Client: The target is Gar1 from Aciduliprofundum, a component of the H/ACA RNA-protein complex. Where does the starting nanobody sit on it?

Target sequence: MKSISSIVKSVKGNVVCIEGNYIIARAKVKRSGQKVYTPSGKYVGRVVRVFGPVEAPYIKVKVERKWGRKVSEIVVRGDRNGRKR

Starting nanobody: EVQLVESGGGLVQAGGSLRLSCAASGFTISGDTGYWYRQAPGKEREWVAAITKNGKLYYADSVKGRFTISRDNSKNTVYLQMNSLKPEDTAVYYCNVLHDASPDYYDDYWGQGTQVTVSS

This is the structural model for those sequences.
Amino acid sequence: MKSISSIVKSVKGNVVCIEGNYIIARAKVKRSGQKVYTPSGKYVGRVVRVFGPVEAPYIKVKVERKWGRKVSEIVVRGDRNGRKR
Amino acid sequence: EVQLVESGGGLVQAGGSLRLSCAASGFTISGDTGYWYRQAPGKEREWVAAITKNGKLYYADSVKGRFTISRDNSKNTVYLQMNSLKPEDTAVYYCNVLHDASPDYYDDYWGQGTQVTVSS
């Protein structure tokens, strides 16, 4: 029997560049809207676009919280908002 | 099968303390980062604390100095010691582990949560 605690996958992202309030990263993300975090768990922002090759996509992340330091890795978490009971 | 089970929540007076536990089964947490998140009524879920596999500790500003995250790998368990509790700490607290499963993905395990209620 499956429950809300069943496996959800989060995507590893490698930052390619930072442009203003946006991060461009390599990440195998299928849709926009997912929340993005640092590896330590701090909130960064949301995926606003997925683009590039199907097998090796890029994502564009709108930064909603700046930390004042460079970010080389990110974690893109699955959409769990509104599904918890 | 994989489970994360939180315990230790409850009702406590402001200024009091609680210790939350998150027991993992079905995998070994020693190689992974453990997290605590919380969600207050009407608010988005927020990050509280993290402990890496190497023992580095991270805290949200709102809890720094009052909360301590720890782990006991021999018991496959992550803890959150919460001191000097305030009414604004009232929330459901969730344990989360990002299990390093592959080059591209984590297996993202969540517990079901434990209620913490801080009365004034």

Consultant: Its CDR3 runs along the target stretch from Ile7 to Lys12 and reaches Lys28, Val75 and Arg77, a surface mixing positive charges with aliphatic side chains. CDR1 and CDR2 face the target loop from Pro39 to Gly41. Numbering is sequential along each chain and follows no antibody scheme. Every structure and effect here is a prediction, and none comes from a binding measurement.

Client: Each mutant is compared with the baseline, meaning the best design so far. What happens with L98N and Y105H in CDR3?

Consultant: The pair is predicted to be strongly deleterious. Binder Leu98 originally rests on target Val75 and Arg77, and binder Tyr105 on target Lys9 and Val11. The mutant cannot be placed reliably. Both replacements reduce hydrophobic surface, a plausible cause, but this mutant does not separate their effects.

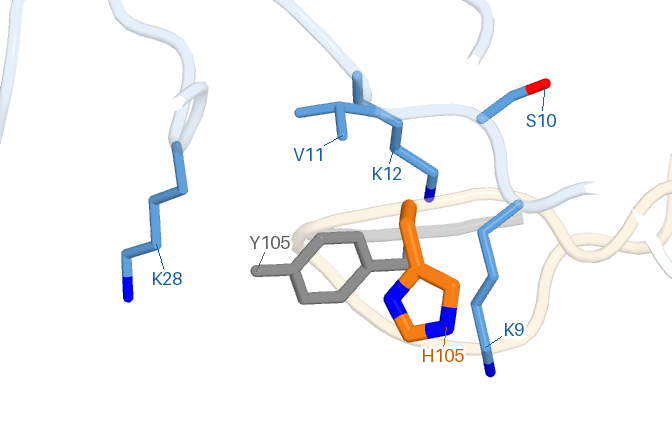
Y105H beside target Lys9 to Lys12 and Lys28, with the old side chain gray, the new one orange and target residues blue. The close-ups each come from a single predicted structure, whose polar contacts are dashed; only those that persist from model to model count as bonds in the text.

Client: What about Y109N, at the end of CDR3?

Consultant: It is predicted to be highly deleterious. Binder Tyr109 lies against target Ile7, and with asparagine there is no dependable bound arrangement. A short amide is probably a poor substitute for a ring beside this hydrophobic side chain.

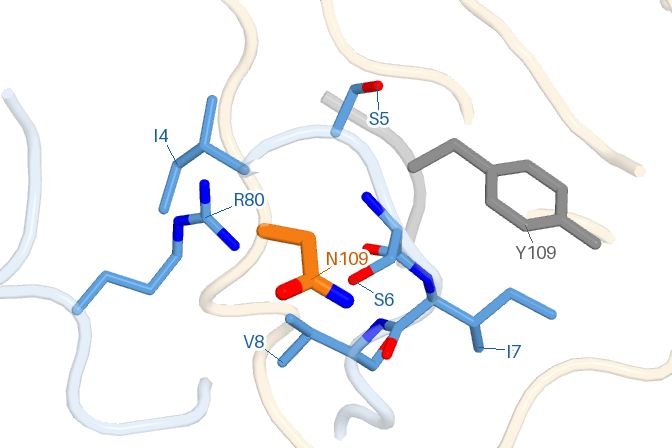
Y109N, overlaid on the baseline pose, near target Ser6, Ile7, Val8 and Arg80.

Client: And Y106K together with D108V?

Consultant: A strongly deleterious effect is predicted. In the baseline, these CDR3 residues pair with the target backbone, Tyr106 at Ser10 and Asp108 at Val8. The tyrosine also covers target Lys12 and Val75, while the aspartate hydrogen-bonds to target Ser10 and forms a salt bridge with Arg77. The mutant has no convincing placement. Adding a positive charge and removing a negative one may both suit this basic surface badly.

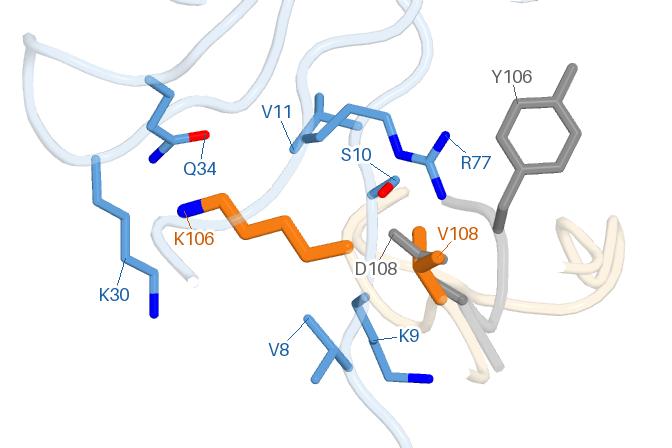
Y106K and D108V, overlaid on the baseline pose, with target residues including Val8, Ser10 and Arg77.

Client: How does L98F with Y109L fare?

Consultant: This mutant is predicted to be severely deleterious. Its position on the target is uncertain, so the original packing against target Val75, Arg77 and Ile7 cannot be traced. Both new side chains are hydrophobic, which suggests that shape also matters at one or both positions.

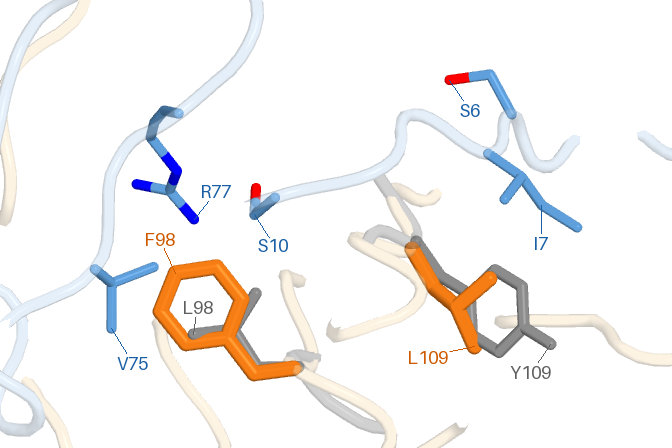
L98F and Y109L near target Ile7, Val75 and Arg77.

Client: What does L98T do alone?

Consultant: It is predicted to be strongly deleterious. Leucine reaches target Val75 and Arg77, whereas the shorter, more polar threonine gives no trustworthy complex. I infer that this spot favors leucine's reach and aliphatic shape, which also fits the double mutants containing asparagine or phenylalanine here.

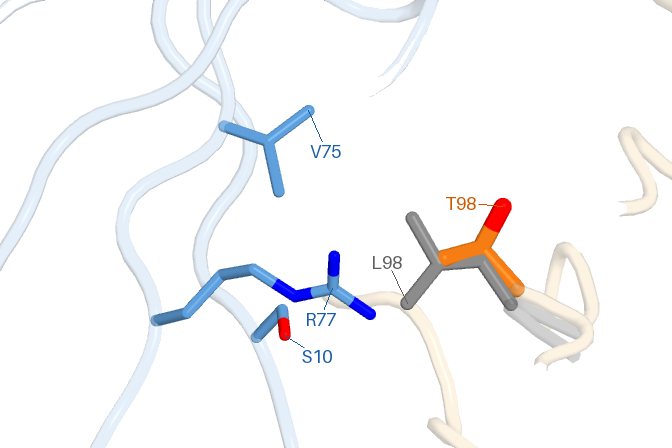
L98T with target Ser10, Val75 and Arg77.

Client: What comes of T52V in CDR2 plus D107E in CDR3?

Consultant: Together they are predicted to be beneficial, and both enter the baseline. Binder Thr52 has no persistent contact, while valine grazes target Pro39 and Ser40, and binder Ala50 now meets that serine. Binder Asp107 has packing on target Ile7 and a salt bridge to Lys9, but glutamate only brushes target Val8. Binder Tyr109 also loses touch with target Ile7. These mixed changes do not explain the gain, and neither replacement can be credited alone.

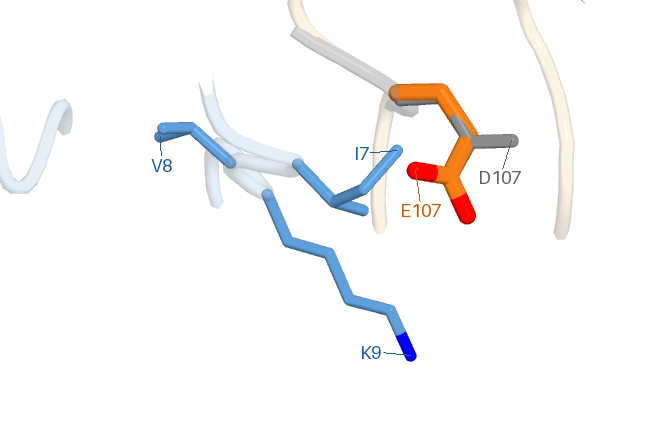
D107E beside target Ile7, Val8 and Lys9.

Client: What is the effect of Y58F in CDR2?

Consultant: The replacement is predicted to be strongly deleterious. Either ring lies against target Ser40, so the contacts offer no explanation. Only a hydroxyl is removed, which hints that a polar tip is useful here.

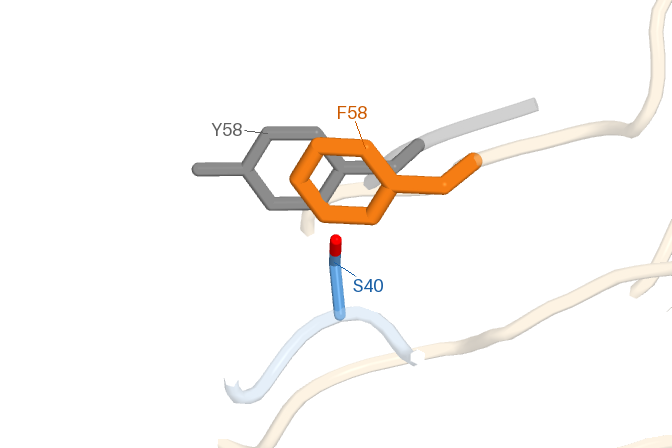
Y58F next to target Ser40.

Client: And T33E in CDR1?

Consultant: That is predicted to be highly deleterious. Binder Thr33 only skims target Pro39, and the glutamate mutant has no well-defined binding mode. A longer, charged side chain may be hard to accommodate beside the proline, even on a positively charged target.

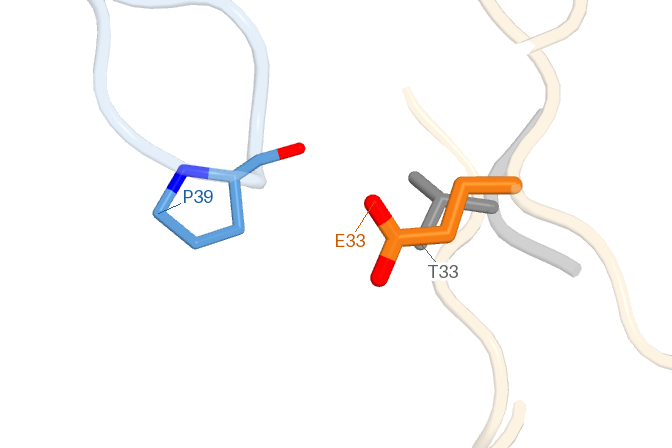
T33E next to target Pro39.

Client: How about Y58R?

Consultant: It is predicted to be neutral, so the baseline keeps tyrosine. Arginine preserves the packing on target Ser40, binder Val52 settles against the same serine, and binder Tyr106 gains a hydrogen bond to target Glu73. Unlike phenylalanine, arginine and tyrosine both end in hydrogen-bonding groups, supporting the idea of a polar tip.

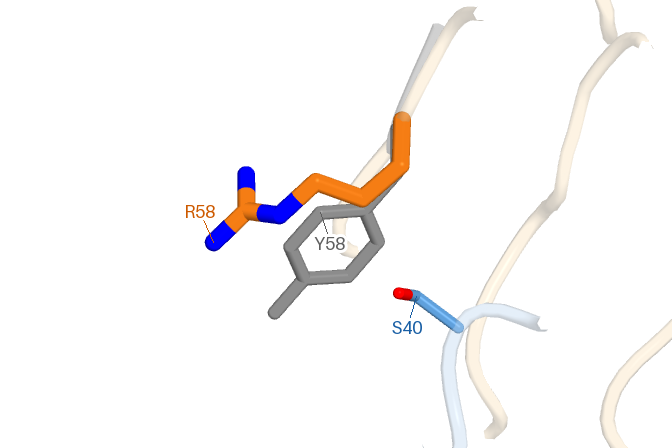
Y58R next to target Ser40.

Client: What does D108N do in CDR3?

Consultant: A neutral result is predicted, and aspartate stays. Asparagine keeps the backbone pairing and packing with target Val8 and the hydrogen bond to Ser10, but loses the salt bridge to Arg77. Elsewhere, binder Val52, Tyr106 and Tyr109 gain contacts with target Ser40, Glu73 and Ile7, respectively. Hydrogen bonding may matter more than charge here, or those gains may compensate.

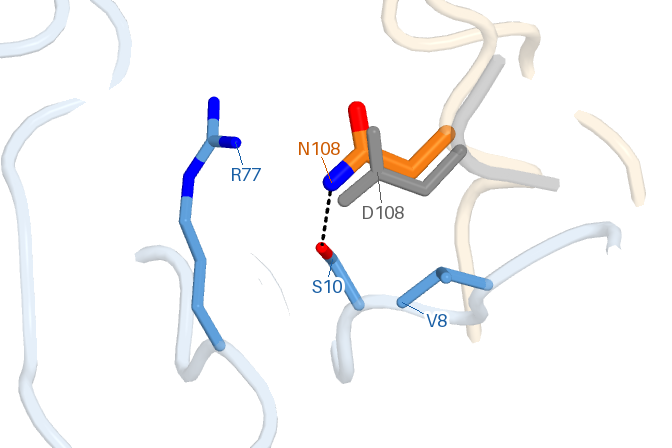
D108N with target Val8, Ser10 and Arg77.

Client: What happens with T33W?

Consultant: It is predicted to be strongly deleterious. Tryptophan presses against target Pro39, which threonine hardly reaches, and binder Tyr106 gains a hydrogen bond to target Glu73. Those added contacts do not account for the loss. Taken with the glutamate result, it suggests that this CDR1 position prefers a small residue.

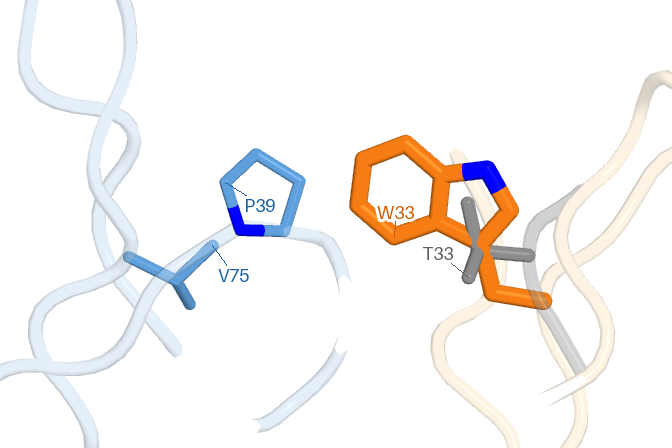
T33W near target Pro39 and Val75.

Client: And Y35Q, also in CDR1?

Consultant: The predicted effect is severely deleterious. Binder Tyr35 hydrogen-bonds to the backbone of target Pro39 and lies across Ser40 and Gly41. With glutamine, no reliable complex emerges. An amide can hydrogen-bond too, but probably lacks the reach and flat surface that fit this loop.

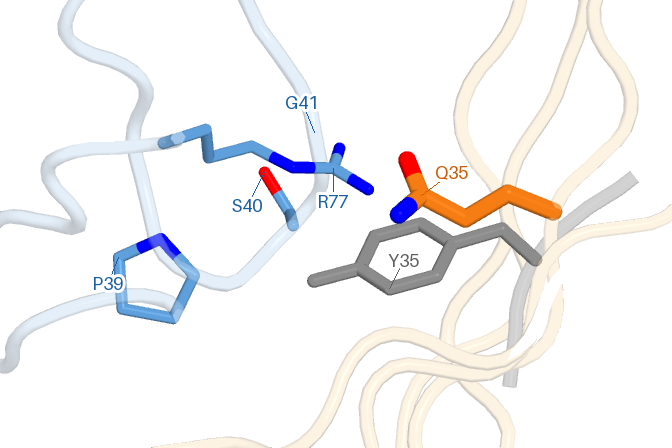
Y35Q with target Pro39, Ser40, Gly41 and Arg77.

Client: How does Y105F compare with the baseline?

Consultant: It is predicted to be neutral and is not carried forward. Phenylalanine keeps tyrosine's contact with target Lys9 and adds Val11. Binder Glu107 gains a salt bridge to that lysine, and binder Val52 meets target Ser40. The hydroxyl seems dispensable at this position.

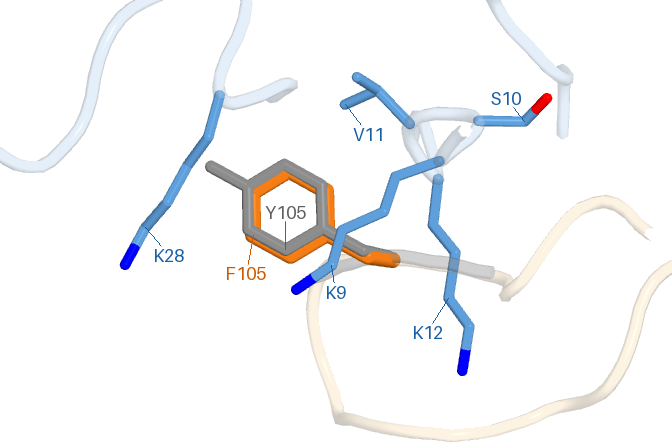
Y105F beside target Lys9 to Lys12 and Lys28.

Client: And Y105H by itself?

Consultant: This replacement is predicted to be deleterious, though less so than when paired with L98N. Histidine still leans on target Lys9, and binder Trp110 picks up target Arg83. No lost contact explains the decline, but a smaller, more polar ring may cover the lysine's hydrocarbon stem less well than tyrosine or phenylalanine does.

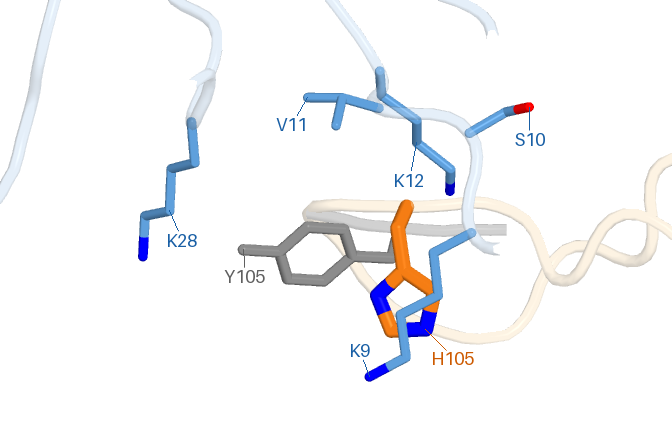
Y105H beside target Lys9 to Lys12 and Lys28.

Client: What about Y106R?

Consultant: It is predicted to be strongly deleterious. Binder Tyr106 pairs with the backbone of target Ser10 and nestles among Ser10, Lys12 and Val75, while the arginine mutant cannot be positioned with confidence. Losing the ring and bringing positive charge near target Lys12 are likely causes, consistent with the earlier mutant containing Y106K.

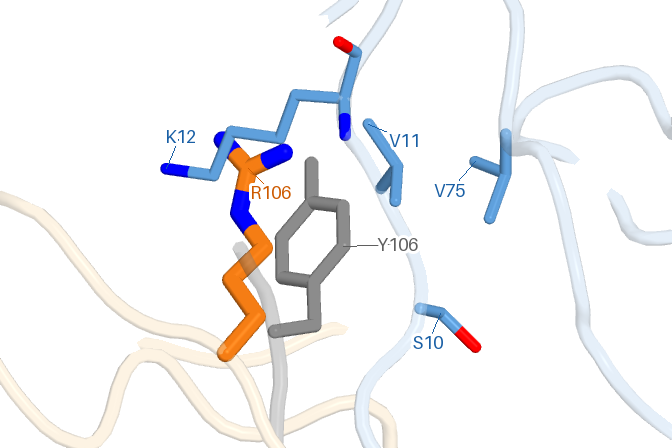
Y106R, overlaid on the baseline pose, with target Ser10, Val11, Lys12 and Val75.

Client: What does G31N in CDR1 do?

Consultant: It is predicted to be beneficial and joins T52V and D107E in the baseline. Neither glycine nor asparagine makes a lasting target contact, although binder Val52 now sits against target Ser40. Direct contacts leave the gain unexplained. Replacing a flexible glycine might steady the loop.

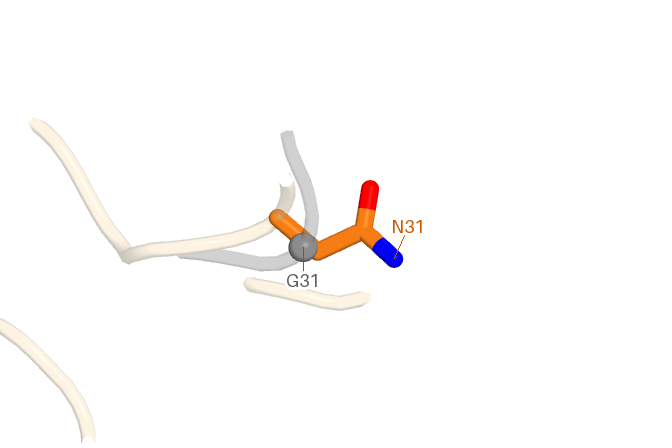
G31N, with no target residue close enough to be drawn.

Client: How does Y109H turn out?

Consultant: A beneficial effect is predicted, so histidine is carried forward. In the current baseline, binder Tyr109 rests on target Ile7. Histidine touches it only lightly, while binder Glu107 gains packing against it. A smaller polar ring may let its neighbor settle while keeping a flat surface that asparagine lacks, though Y109N belongs to an earlier baseline.

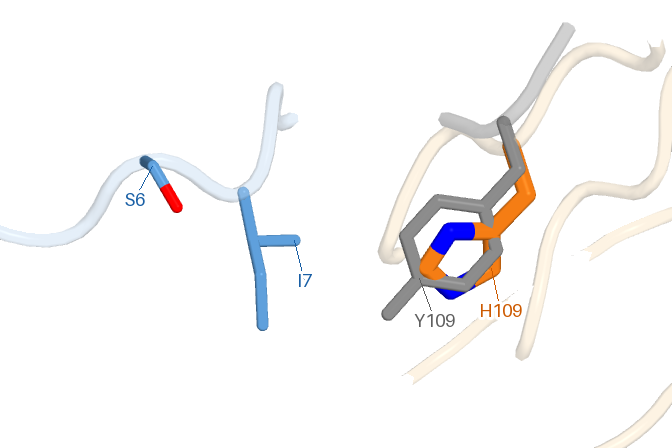
Y109H near target Ser6 and Ile7.

Client: And Y105D combined with E107L?

Consultant: The combination is predicted to be strongly deleterious. Binder positions 105 and 107 still contact target Lys9 and Ile7, respectively. Binder Val2 and His109 also gain packing on that isoleucine, and binder Trp110 pairs with the backbone of target Ser6, so the contacts do not explain the drop. Losing the ring at 105 would fit the phenylalanine and histidine results, but removing the charge at 107 could contribute too.

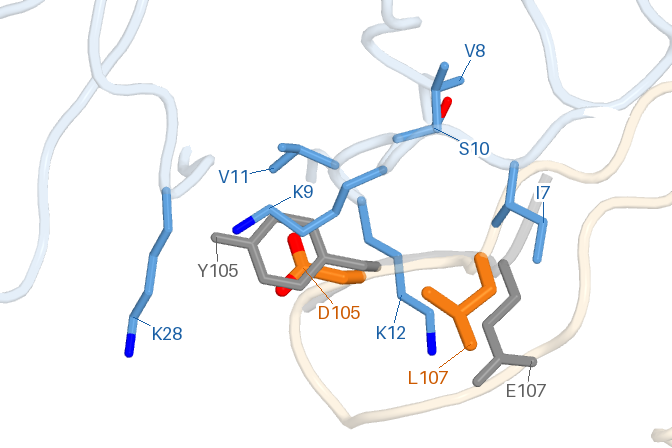
Y105D and E107L along target Ile7 to Lys12, with Lys28.

Client: What is the outcome for D100W in CDR3?

Consultant: It is predicted to be highly deleterious. Binder Asp100 forms a salt bridge with target Lys12, whereas tryptophan finds no stable partner. The backbone hydrogen bond between binder Ser102 and that lysine also disappears, although binder Tyr106 gains a bond to target Glu73. The small acid probably helps organize this part of CDR3 around the lysine.

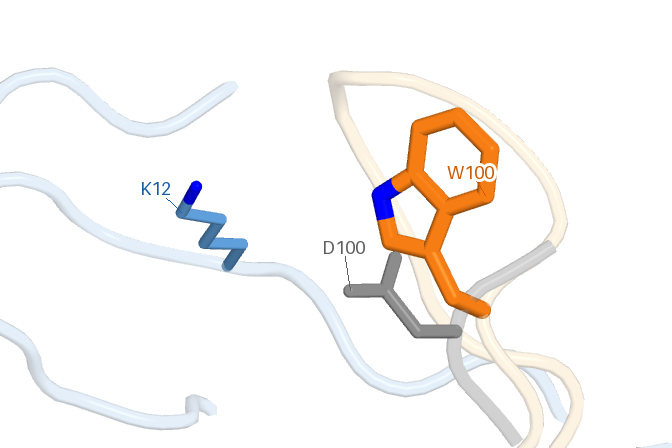
D100W near target Lys12.

Client: Which design is best overall?

Consultant: The one carrying G31N, T52V, D107E and Y109H. It is predicted to be far better than the starting nanobody, and its interface is modelled with confidence.

Final nanobody: EVQLVESGGGLVQAGGSLRLSCAASGFTISNDTGYWYRQAPGKEREWVAAIVKNGKLYYADSVKGRFTISRDNSKNTVYLQMNSLKPEDTAVYYCNVLHDASPDYYEDHWGQGTQVTVSS

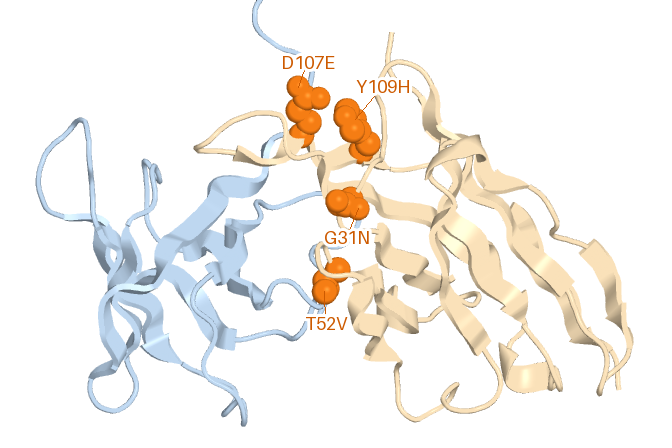
The whole final complex, with the target pale blue, the binder pale orange and the side chains that differ from the start as orange spheres.

Client: So what does this target want from a binder?

Consultant: The predictions favor a CDR3 whose backbone pairs with the target, through binder Asp104, Tyr106 and Asp108 opposite target Lys12, Ser10 and Val8. Small acids meet the surrounding positive charges: binder Asp100 with target Lys12, Asp104 with target Lys28, and Asp108 with target Arg77 and Arg80, although asparagine is tolerated at 108. For packing, they favor leucine at binder position 98 and tyrosine at 106 over target Val75, with tyrosine or phenylalanine at 105 against target Lys9.

Around target Ser40, the preferred binder residues are Tyr35, a small Thr33 and a long, polar-tipped side chain at 58. Binder Asn31 and His109 are each favored, and Val52 and Glu107 are favored as a pair. The predictions argue against positive charge at binder position 106, bulk at 33 or 100, small polar residues at 98 or 105, glutamine at 35, phenylalanine at 58 and asparagine at 109. They favor keeping the central contacts intact while adjusting their surroundings, and extra contacts alone do not signal a better design.